Researcher: Let's start from the two chains. The target is a PDZ domain-containing protein from Saccharicrinis fermentans, possibly only one domain of it.
Target sequence: MQISRKKKYTLHFTVDGSEPTIHSPLYSGTIKLTQSTHIKTQTFDSNGNPVGFTNEARFNKVNKVEYPSWYSTLLAGKYTGSQKKEATKAIKMMVNGALMVNIADDPDLIDASGGYNTGCFIRSIDPLKGKAWLDAGLSETWIIQQVNNNDVHNTSELQDILQENVGKTIHIKAVRNYGQNIFKIKL
The binder is a nanobody of 125 residues, numbered sequentially along the chain rather than by an antibody scheme.
Starting binder sequence: DVQLVESGGGLVQPGGSLRLSCAASGRHSKFLVSGWFRQAPGKAREFVVAITFFGKTYDAVSLEGRFTISRDNAKNTVYLQINSLRPEDTAVYYCASTKLYDKPKYPLADFYQYWGQGTLVTVSS

Structure prediction before any mutation:
């Protein structure tokens, strides 16, 4: 007596870009990522045969940056009016047509952005003067952290590096939404 | 333990106005985007309006500009001003906030990481 009442499907995944098999880890709704990861998933039937196509995605881990010690004190304790006053507005700087701030200077922005505390935060981009940023795919809320694999900590450093590379294509590493991307910009 | 708490709902007559408040508290209670959604009885939750950290606003075109979002950073509070109230504006109004930034997703409820409990607005017939 052979009774098959319902086909069961399982979803298996890999995190190293290899093809999933029935022996790969079973997907149960969440995959914890501890490093940059190339995920593939594959559905299998009850006989262990693949069903449909392998799906894939790439995830780039962004290193969590520690909050400055004074920021942790601000958040852990009740703040006073003087501590709130010290969370002053960051100095804005125009850099090649983009209005930027050093995110390290704005505790509210560090919090709002999910804890990023270094780099140049793009507040806005002028559509004419900042066209090169827009053409590269950058927009407001990206935080520029490197140019050509060199760390950039503030808007003055960024401005100097860009001036030194006029006429060249550069690579910008920026972070947002707990991820990162590399942007190519022709100066 | 981020908390969003709406207030200011109540019973109003057609043509009236109401201001709703959404106070944020707790650790890490700053956001890149905050918004308002509403849910009328028997209907899906719908997008009303959003505001960014720097004050740019986006509203649902179908609401004809009657809904205005604003914020007071000193009070960590987002407001919804509702003008020219109509019976079809009767709904539970929810504030929602996120530390994510993706402009096409502002109308999508699952974009928002934090939600209030809601406040009821009833517009009498």
């Amino acid at each position: 007596m052979q009774i098959s009442r319902k086909k069961k499907y399982t979803l298996h995944f890999t995190v190293d870009g290899s093809e999933p098999t029935i022996h790969s880890p079973l997907y149960s709704g969440t995959i914890k990522l501890t490093q940059s990861t190339h995920i593939k998933t594959q559905t299998f039937d009850s006989n262990g045969n693949p069903v449909g196509f392998t799906n894939e995605a790439r995830f780039n881990k962004v290193n969590k940056v520690e909050y400055p010690s004074w920021y942790s004190t601000l958040l852990a304790g009740k703040y006073t009016g003087s501590q709130k006053k010290e969370a002053t507005k960051a100095i804005k700087m125009m850099v090649n047509g983009a209005l930027m701030v050093n995110i390290a200077d704005d505790p509210d922005l560090i919090d709002a952005s999910g804890g990023y505390n270094t780099g140049c935060f793009i507040r806005s981009i002028d559509p004419l003067k900042g066209k090169a940023w827009l053409d590269a795919g950058l927009s407001e809320t990206w935080i520029i952290q490197q140019v050509n694999n060199n760390d950039v900590h503030n808007t003055s450093e960024l401005q100097d590096i860009l001036q030194e590379n006029v006429g060249k294509t550069i690579h910008i590493k920026a972070v947002r939404n707990y991820g990162q991307n590399i942007f190519k910009i022709k100066l | 333990d981020v908390q969003l708490v709406e207030s200011g709902g109540g019973l109003v007559q057609p043509g009236g106005s109401l201001r709703l408040s959404c106070a944020a508290s707790g650790r890490h209670s700053k956001f890149l985007v905050s918004g308002w959604f509403r849910q009328a009885p028997g209907k899906a939750r719908e997008f009303v309006v959003a505001i960014t950290f720097f004050g740019k606003t986006y509203d649902a075109v179908s609401l004809e500009g009657r809904f205005t979002i604003s914020r007071d950073n000193a009070k960590n509070t987002v407001y919804l001003q509702i003008n020219s109230l109509r019976p079809e504006d009767t709904a539970v109004y929810y504030c929602a906030s996120t530390k994510l930034y993706d402009k096409p997703k502002y109308p999508l409820a699952d974009f928002y990481q934090y939600w209030g409990q809601g406040t009821l607005v009833t517009v009498s017939s």
Where does it sit?

Modeller: One caution first: the structures and the binding outcomes we discuss all come from a structure prediction model, and none has been measured. In the modelled complex, all three CDRs touch the target. Binder K30 and K99 sit by the acidic target residues D108 and D111. Binder L32, F53 and F54 cover a greasier stretch that includes target L109, A112 and F121. Binder K56 forms a salt bridge with target E140, while binder L100 and Y101 reach target T141, R176, N177 and Y178.

Researcher: Take the variant F53S/L100S. In the starting design, F53 lies against target D108, L109 and A112, and L100 against target N177 and Y178. What happens?

Modeller: The variant is predicted to bind far more weakly, so the starting design remains the running best. The model finds no placement it trusts, which leaves no new contacts to read. Serine is small and polar, so both mutations probably give up greasy contact area, but their effects can't be separated.

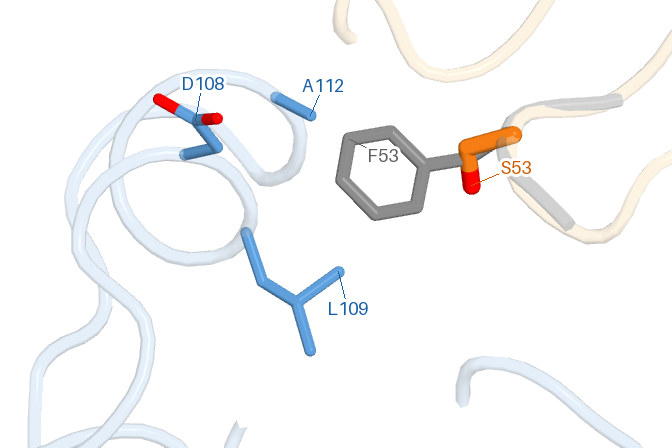
Binder mutation F53S near target D108, L109 and A112, with the old side chain gray, the new one orange and the target residues blue. In every panel, a dashed line is a polar contact in that particular model; only those that persist from model to model count as bonds in the text.

Researcher: Now F53S/F54L. F53 has the contacts you just heard, and its neighbour F54 packs against target L109, F121 and R123.

Modeller: Predicted binding is again far weaker, and the running best is unchanged. No reliable pose emerges here either. Leucine at 54 is still greasy, whereas serine at 53 is not, so the loss of the ring at 53 may matter more. That is only an inference, since the two mutations came together.

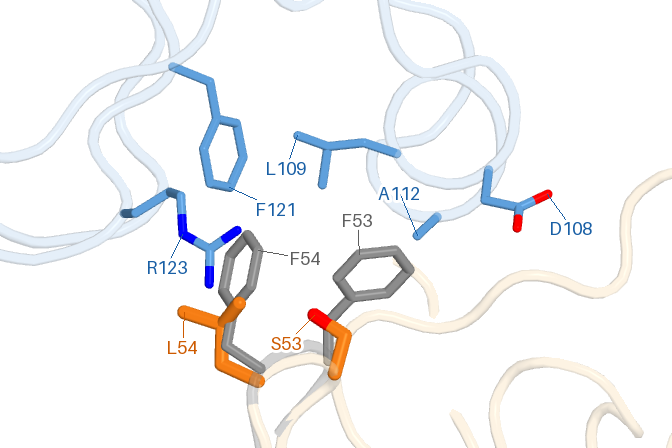
Binder mutations F53S and F54L near target D108, L109, A112, F121 and R123.

Researcher: What about Y101E/K103E, in CDR3? Y101 packs on target E140, T141 and R176, with an H-bond to E140, and its backbone H-bonds to N177. K103 has no steady contact.

Modeller: This one is predicted to bind more tightly and becomes the running best. The pose shifts. E101 still packs on target T141 and R176 and keeps the backbone H-bond to N177, but its contacts with E140 are gone. E103 touches nothing steadily. Position 101 has fewer contacts than before, so the contacts don't explain the gain, nor can it be assigned to either mutation.

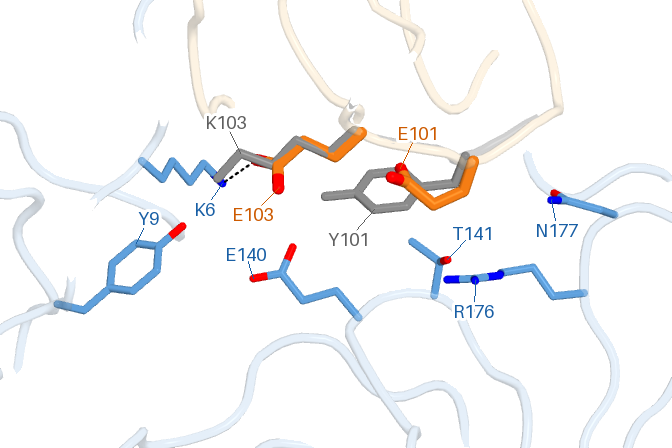
Binder mutations Y101E and K103E, with target K6, Y9, E140, T141, R176 and N177 drawn.

Researcher: On that background, try L32E/F53I. L32 packs on target A112 and S113, and F53 on D108, L109 and A112.

Modeller: The prediction is much weaker binding, so the E101/E103 design carries on. The model offers no pose worth interpreting. A likely contributor is the negative charge that L32E places where a greasy side chain had been, though F53I changes the same area.

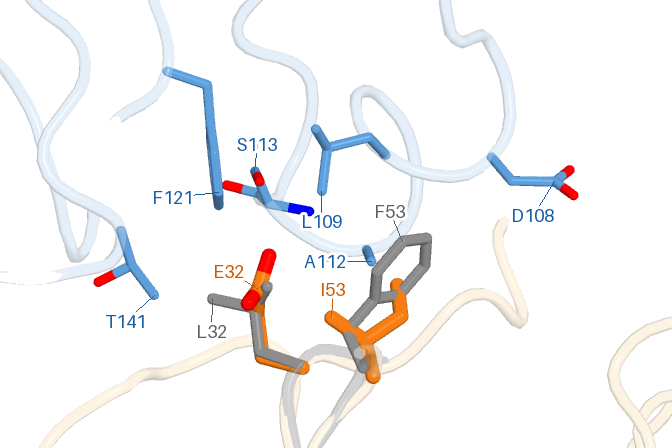
Binder mutations L32E and F53I near target D108, L109, A112, S113, F121 and T141.

Researcher: And K30H/F54I? K30 packs on target D108, D111 and A112, forms a salt bridge with D108, and H-bonds to D111 through its backbone. F54 is still on L109, F121 and R123.

Modeller: It is expected to bind far more weakly, and the running best stays. The binder adopts a different pose: H30 now lies by target T141 and R176, with an H-bond to R176, while I54 packs on D108 and L109. Histidine is a poorer partner than lysine for acidic residues, which may be part of the problem, but F54I is also in play.

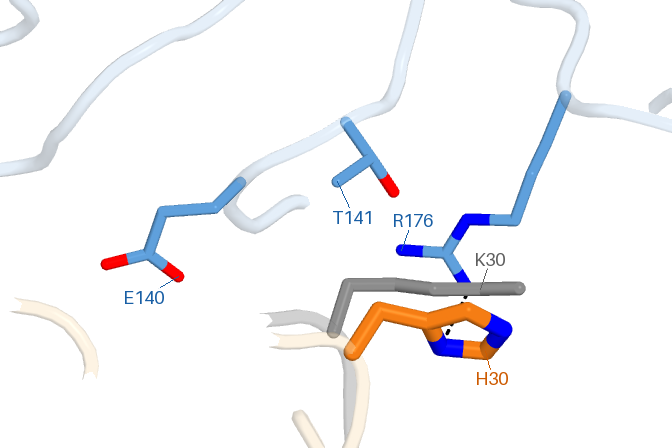
Binder mutation K30H, with target E140, T141 and R176 drawn.

Researcher: Next, F54V/Y58F. F54 has the same three partners, and Y58 has no steady contact.

Modeller: Predicted binding drops a long way, and the running best holds. The pose changes again, leaving V54 with only marginal contact to target R123 and E140, and F58 with nothing steady. Valine is much smaller than phenylalanine and has no ring, so it probably fills this spot poorly.

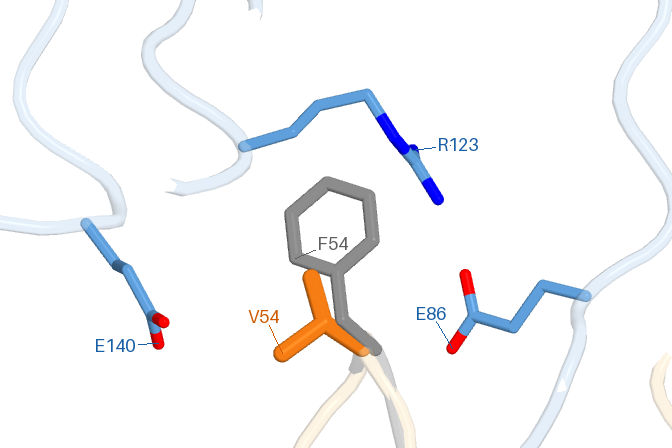
Binder mutation F54V, with target E86, R123 and E140 drawn.

Researcher: Now back to 101, with E101F/Y106F. E101 packs on target T141 and R176 and has its backbone H-bond to N177. Y106 makes no steady contact.

Modeller: The variant is predicted to bind more tightly and is the new running best. The pose shifts somewhat. F101 packs on target E140 as well as T141 and R176, and the backbone H-bond to N177 remains. F106 still has no steady partner. The broad ring at 101 plausibly helps, though Y106F can't be excluded as a contributor. One blemish is that binder E103 now sits near target E140, and both are negative.

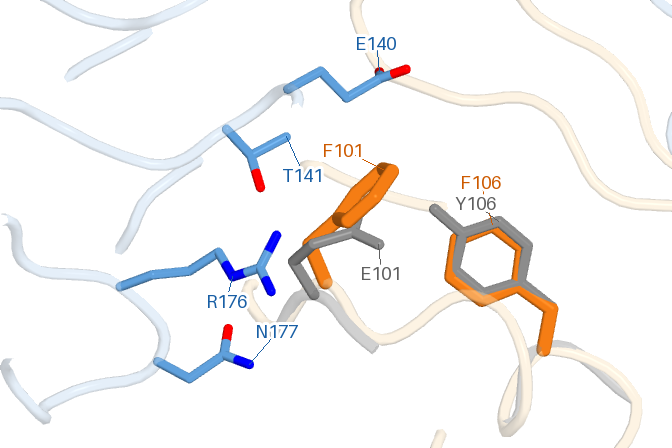
Binder mutations E101F and Y106F, with target E140, T141, R176 and N177 drawn.

Researcher: From there, L32D/F101N. L32 now packs on target F121 as well as A112 and S113, and F101 has the contacts you just described.

Modeller: This is predicted to bind far more weakly, so F101 and L32 are both kept. There is no dependable pose. Both mutations replace greasy side chains with polar ones, which likely suits these surfaces badly, but the share of each is unknown.

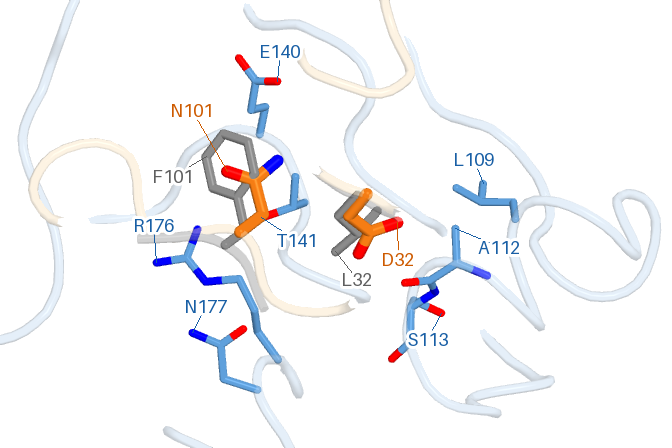
Binder mutations L32D and F101N near target L109, A112, S113, E140, T141, R176 and N177.

Researcher: Then D59N/F101S. In the running best, D59 has a backbone-to-backbone H-bond with target R58 and an H-bond to target N60.

Modeller: Much weaker binding is predicted, and the running best doesn't change. In a shifted pose, N59 loses its steady contacts. S101 keeps T141 and the backbone H-bond to N177, but no longer packs on E140 or R176. The salt bridge between binder K56 and target E140 also disappears. Serine's small size may explain the thinner packing at 101, while the damage as a whole belongs to the pair.

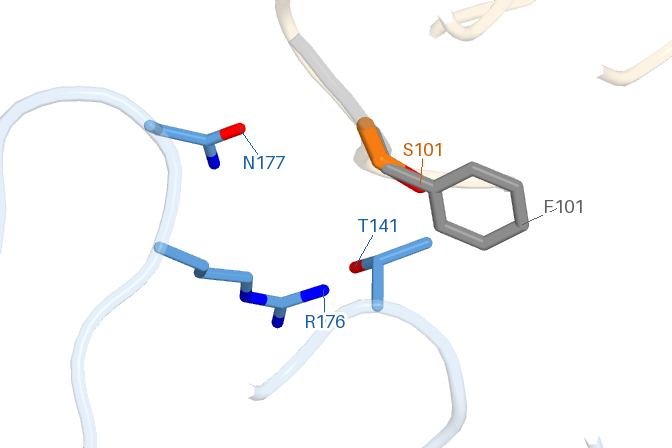
Binder mutation F101S, with target T141, R176 and N177 drawn.

Researcher: How does L32D/Y58R do? L32 sits on target A112, S113 and F121, and Y58 now packs on target F59.

Modeller: Far weaker binding is predicted, and the running best stands. The model can't place this variant with confidence. As with the other acidic swaps at 32, a charge against a largely greasy patch is a reasonable suspect, but Y58R also replaces a ring that had a partner.

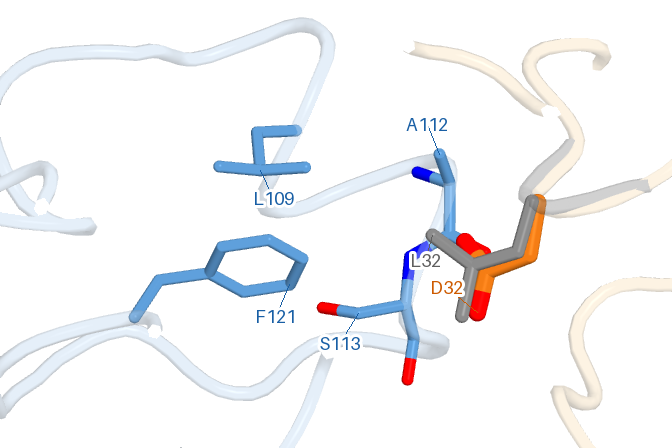
Binder mutation L32D near target L109, A112, S113 and F121.

Researcher: Consider F54V/T57L. F54 packs on target L109, F121 and R123, while T57 only grazes N60 and K64.

Modeller: It is predicted to bind more weakly, a plain loss, and is not carried forward. V54 keeps only R123, and L57 brushes F59 and N60. Around them, binder L32 gains T141, and F53 gains R123 but gives up D108 and A112. The smaller side chain at 54 probably leaves part of the surface uncovered, with T57L as a possible accomplice.

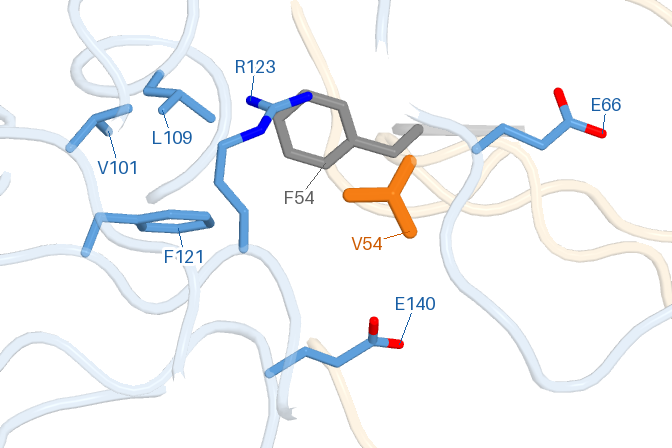
Binder mutation F54V near target E66, V101, L109, F121, R123 and E140.

Researcher: And F31L/D59E? F31 makes slight contact with target A112. D59 holds its H-bonds with R58 and N60.

Modeller: Predicted binding falls sharply, and the running best remains. L31 still has its slight contact with A112, but in a different pose E59 manages only a faint touch on target I3. Glutamate keeps the charge but is longer, so length may matter at 59.

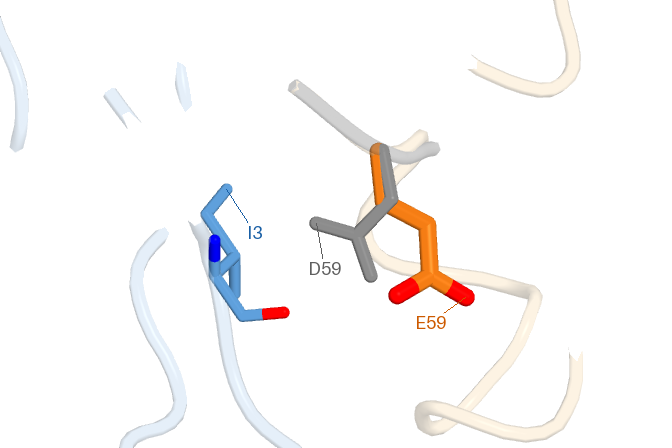
Binder mutation D59E, with target I3 drawn.

Researcher: Try S29E/K56R. The backbone of S29 H-bonds to target D111. K56 packs on target E140 and forms a salt bridge with it, close to the like-charged K61.

Modeller: The variant is predicted to bind far more weakly, leaving the running best in place. No trustworthy pose comes out. Glutamate at 29 would bring a negative charge near target D111, a likely source of repulsion. Arginine keeps the positive charge at 56, but its effect isn't isolated.

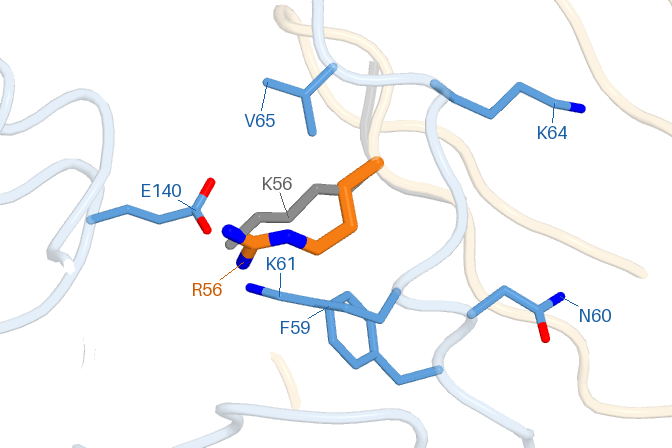
Binder mutation K56R near target F59, N60, K61, K64, V65 and E140.

Researcher: What of K30G/P104V? K30 packs on target D108, D111 and A112, with its backbone H-bond to D111. P104 packs on target Y27 and I31.

Modeller: A large loss of binding is predicted, and neither mutation is kept. The pose is too uncertain to read. Glycine removes the whole lysine side chain, and with it the positive charge beside two aspartates, which may well hurt. What P104V adds is unclear.

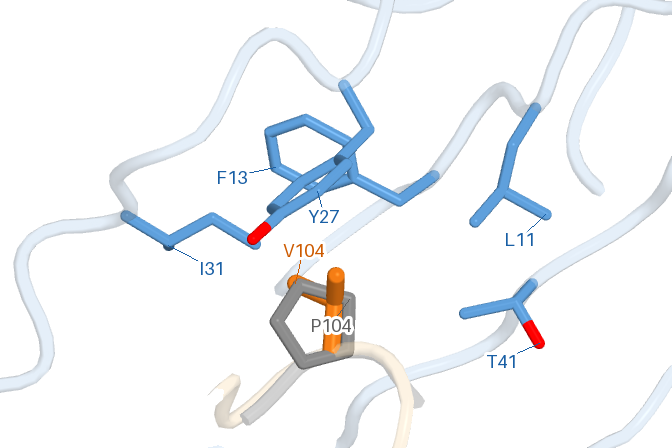
Binder mutation P104V near target L11, F13, Y27, I31 and T41.

Researcher: Now F53W/F101L, with F53 on target D108, L109 and A112, and F101 on E140, T141 and R176.

Modeller: Binding is predicted to be far weaker, so both phenylalanines stay. W53 keeps all three of its partners. L101 keeps T141 and the backbone H-bond to N177, but loses E140 and R176. Elsewhere, binder L32 gains a backbone-to-backbone H-bond with A112, and the E103–E140 clash of charges eases. The missing ring at 101 is the likelier weakness, although W53 could cost something that its contacts don't show.

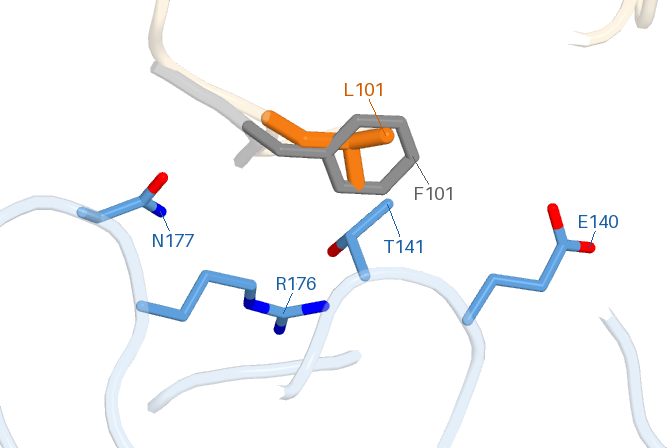
Binder mutation F101L near target E140, T141, R176 and N177.

Researcher: Then D59N/K99I. The K99 side chain forms a salt bridge with target D111 and H-bonds to its backbone, and it packs on A112 and G114. D59 is as before.

Modeller: The variant is predicted to bind much more weakly, and the running best is retained. I99 packs on A112 and N177, with a backbone H-bond to N177, and N59 has no steady contact. Binder H28 picks up an H-bond to D111, and L32 swaps S113 and F121 for T141. K56 loses its salt bridge with E140. Isoleucine can't replace lysine's charge next to D111, a probable cost, with D59N contributing an unknown amount.

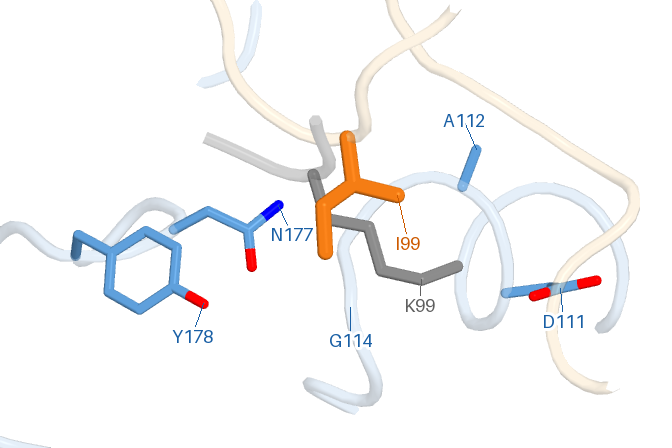
Binder mutation K99I near target D111, A112, G114, N177 and Y178.

Researcher: And H28Y/S29H? H28 only skims target D111, and S29 H-bonds to it through its backbone.

Modeller: Predicted binding is essentially unchanged, so the running best is kept. Y28 packs on D111, H29 retains the backbone H-bond, and binder P107 gains contact with target N55. The H-bond at 29 comes from the backbone, which may be why a new side chain there is tolerated.

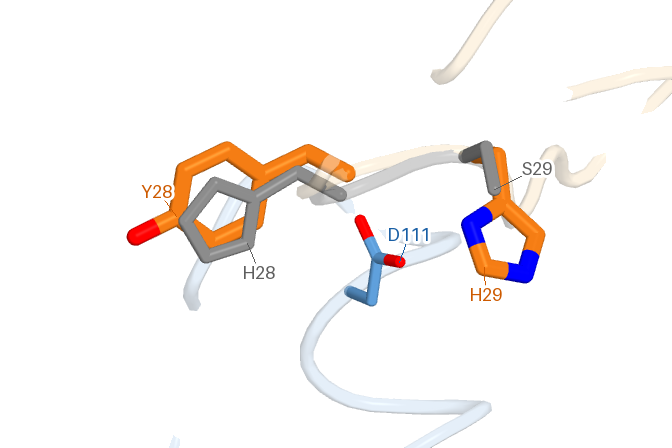
Binder mutations H28Y and S29H near target D111.

Researcher: Which design stands at the end, and how does it differ from the start?

Modeller: The best is the one that E101F/Y106F produced. Relative to the start it carries Y101F, K103E and Y106F, and it is predicted to bind far more tightly.
Final binder sequence: DVQLVESGGGLVQPGGSLRLSCAASGRHSKFLVSGWFRQAPGKAREFVVAITFFGKTYDAVSLEGRFTISRDNAKNTVYLQINSLRPEDTAVYYCASTKLFDEPKFPLADFYQYWGQGTLVTVSS

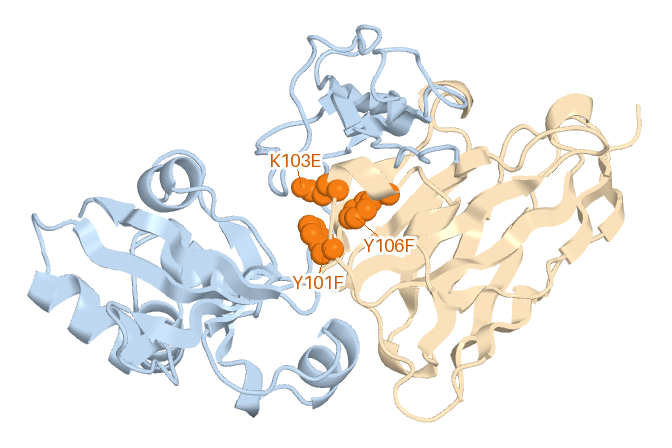
The whole final complex, with the target pale blue, the binder pale orange and the side chains that differ from the start shown as orange spheres.

Researcher: So what does this target want from a binder?

Modeller: The predictions favor greasy bulk in the middle. Phenylalanine at binder 53 and 54 covers target L109 and its neighbours, and every replacement tried there came out weaker, always alongside a second mutation. Position 32 favors leucine against A112, S113 and F121; the variants with aspartate or glutamate there all did badly.

At 101, an aromatic ring looks best, spanning target E140, T141 and R176. Glutamate was part of an improvement there, but phenylalanine was part of a further one, while the variants with asparagine, serine or leucine fell far behind.

Around that core, charge matters. Lysines at 30 and 99 suit the acidic D108 and D111, and K56 pairs with E140. D59 appears to need both its acid group and its short length to hold R58 and N60, since the variants with asparagine or glutamate lost those contacts. All of this keeps some doubt, because no mutation was tested alone.

Positions 28 and 29 look more forgiving, at least toward tyrosine and histidine. The things to avoid are acids at 32, small or polar side chains at 53 and 101, and the loss of lysine at 30 or 99. An acid at 29, near D111, also looks risky. E103 near target E140 remains an open question: it arrived with a predicted gain, yet the contacts don't show why.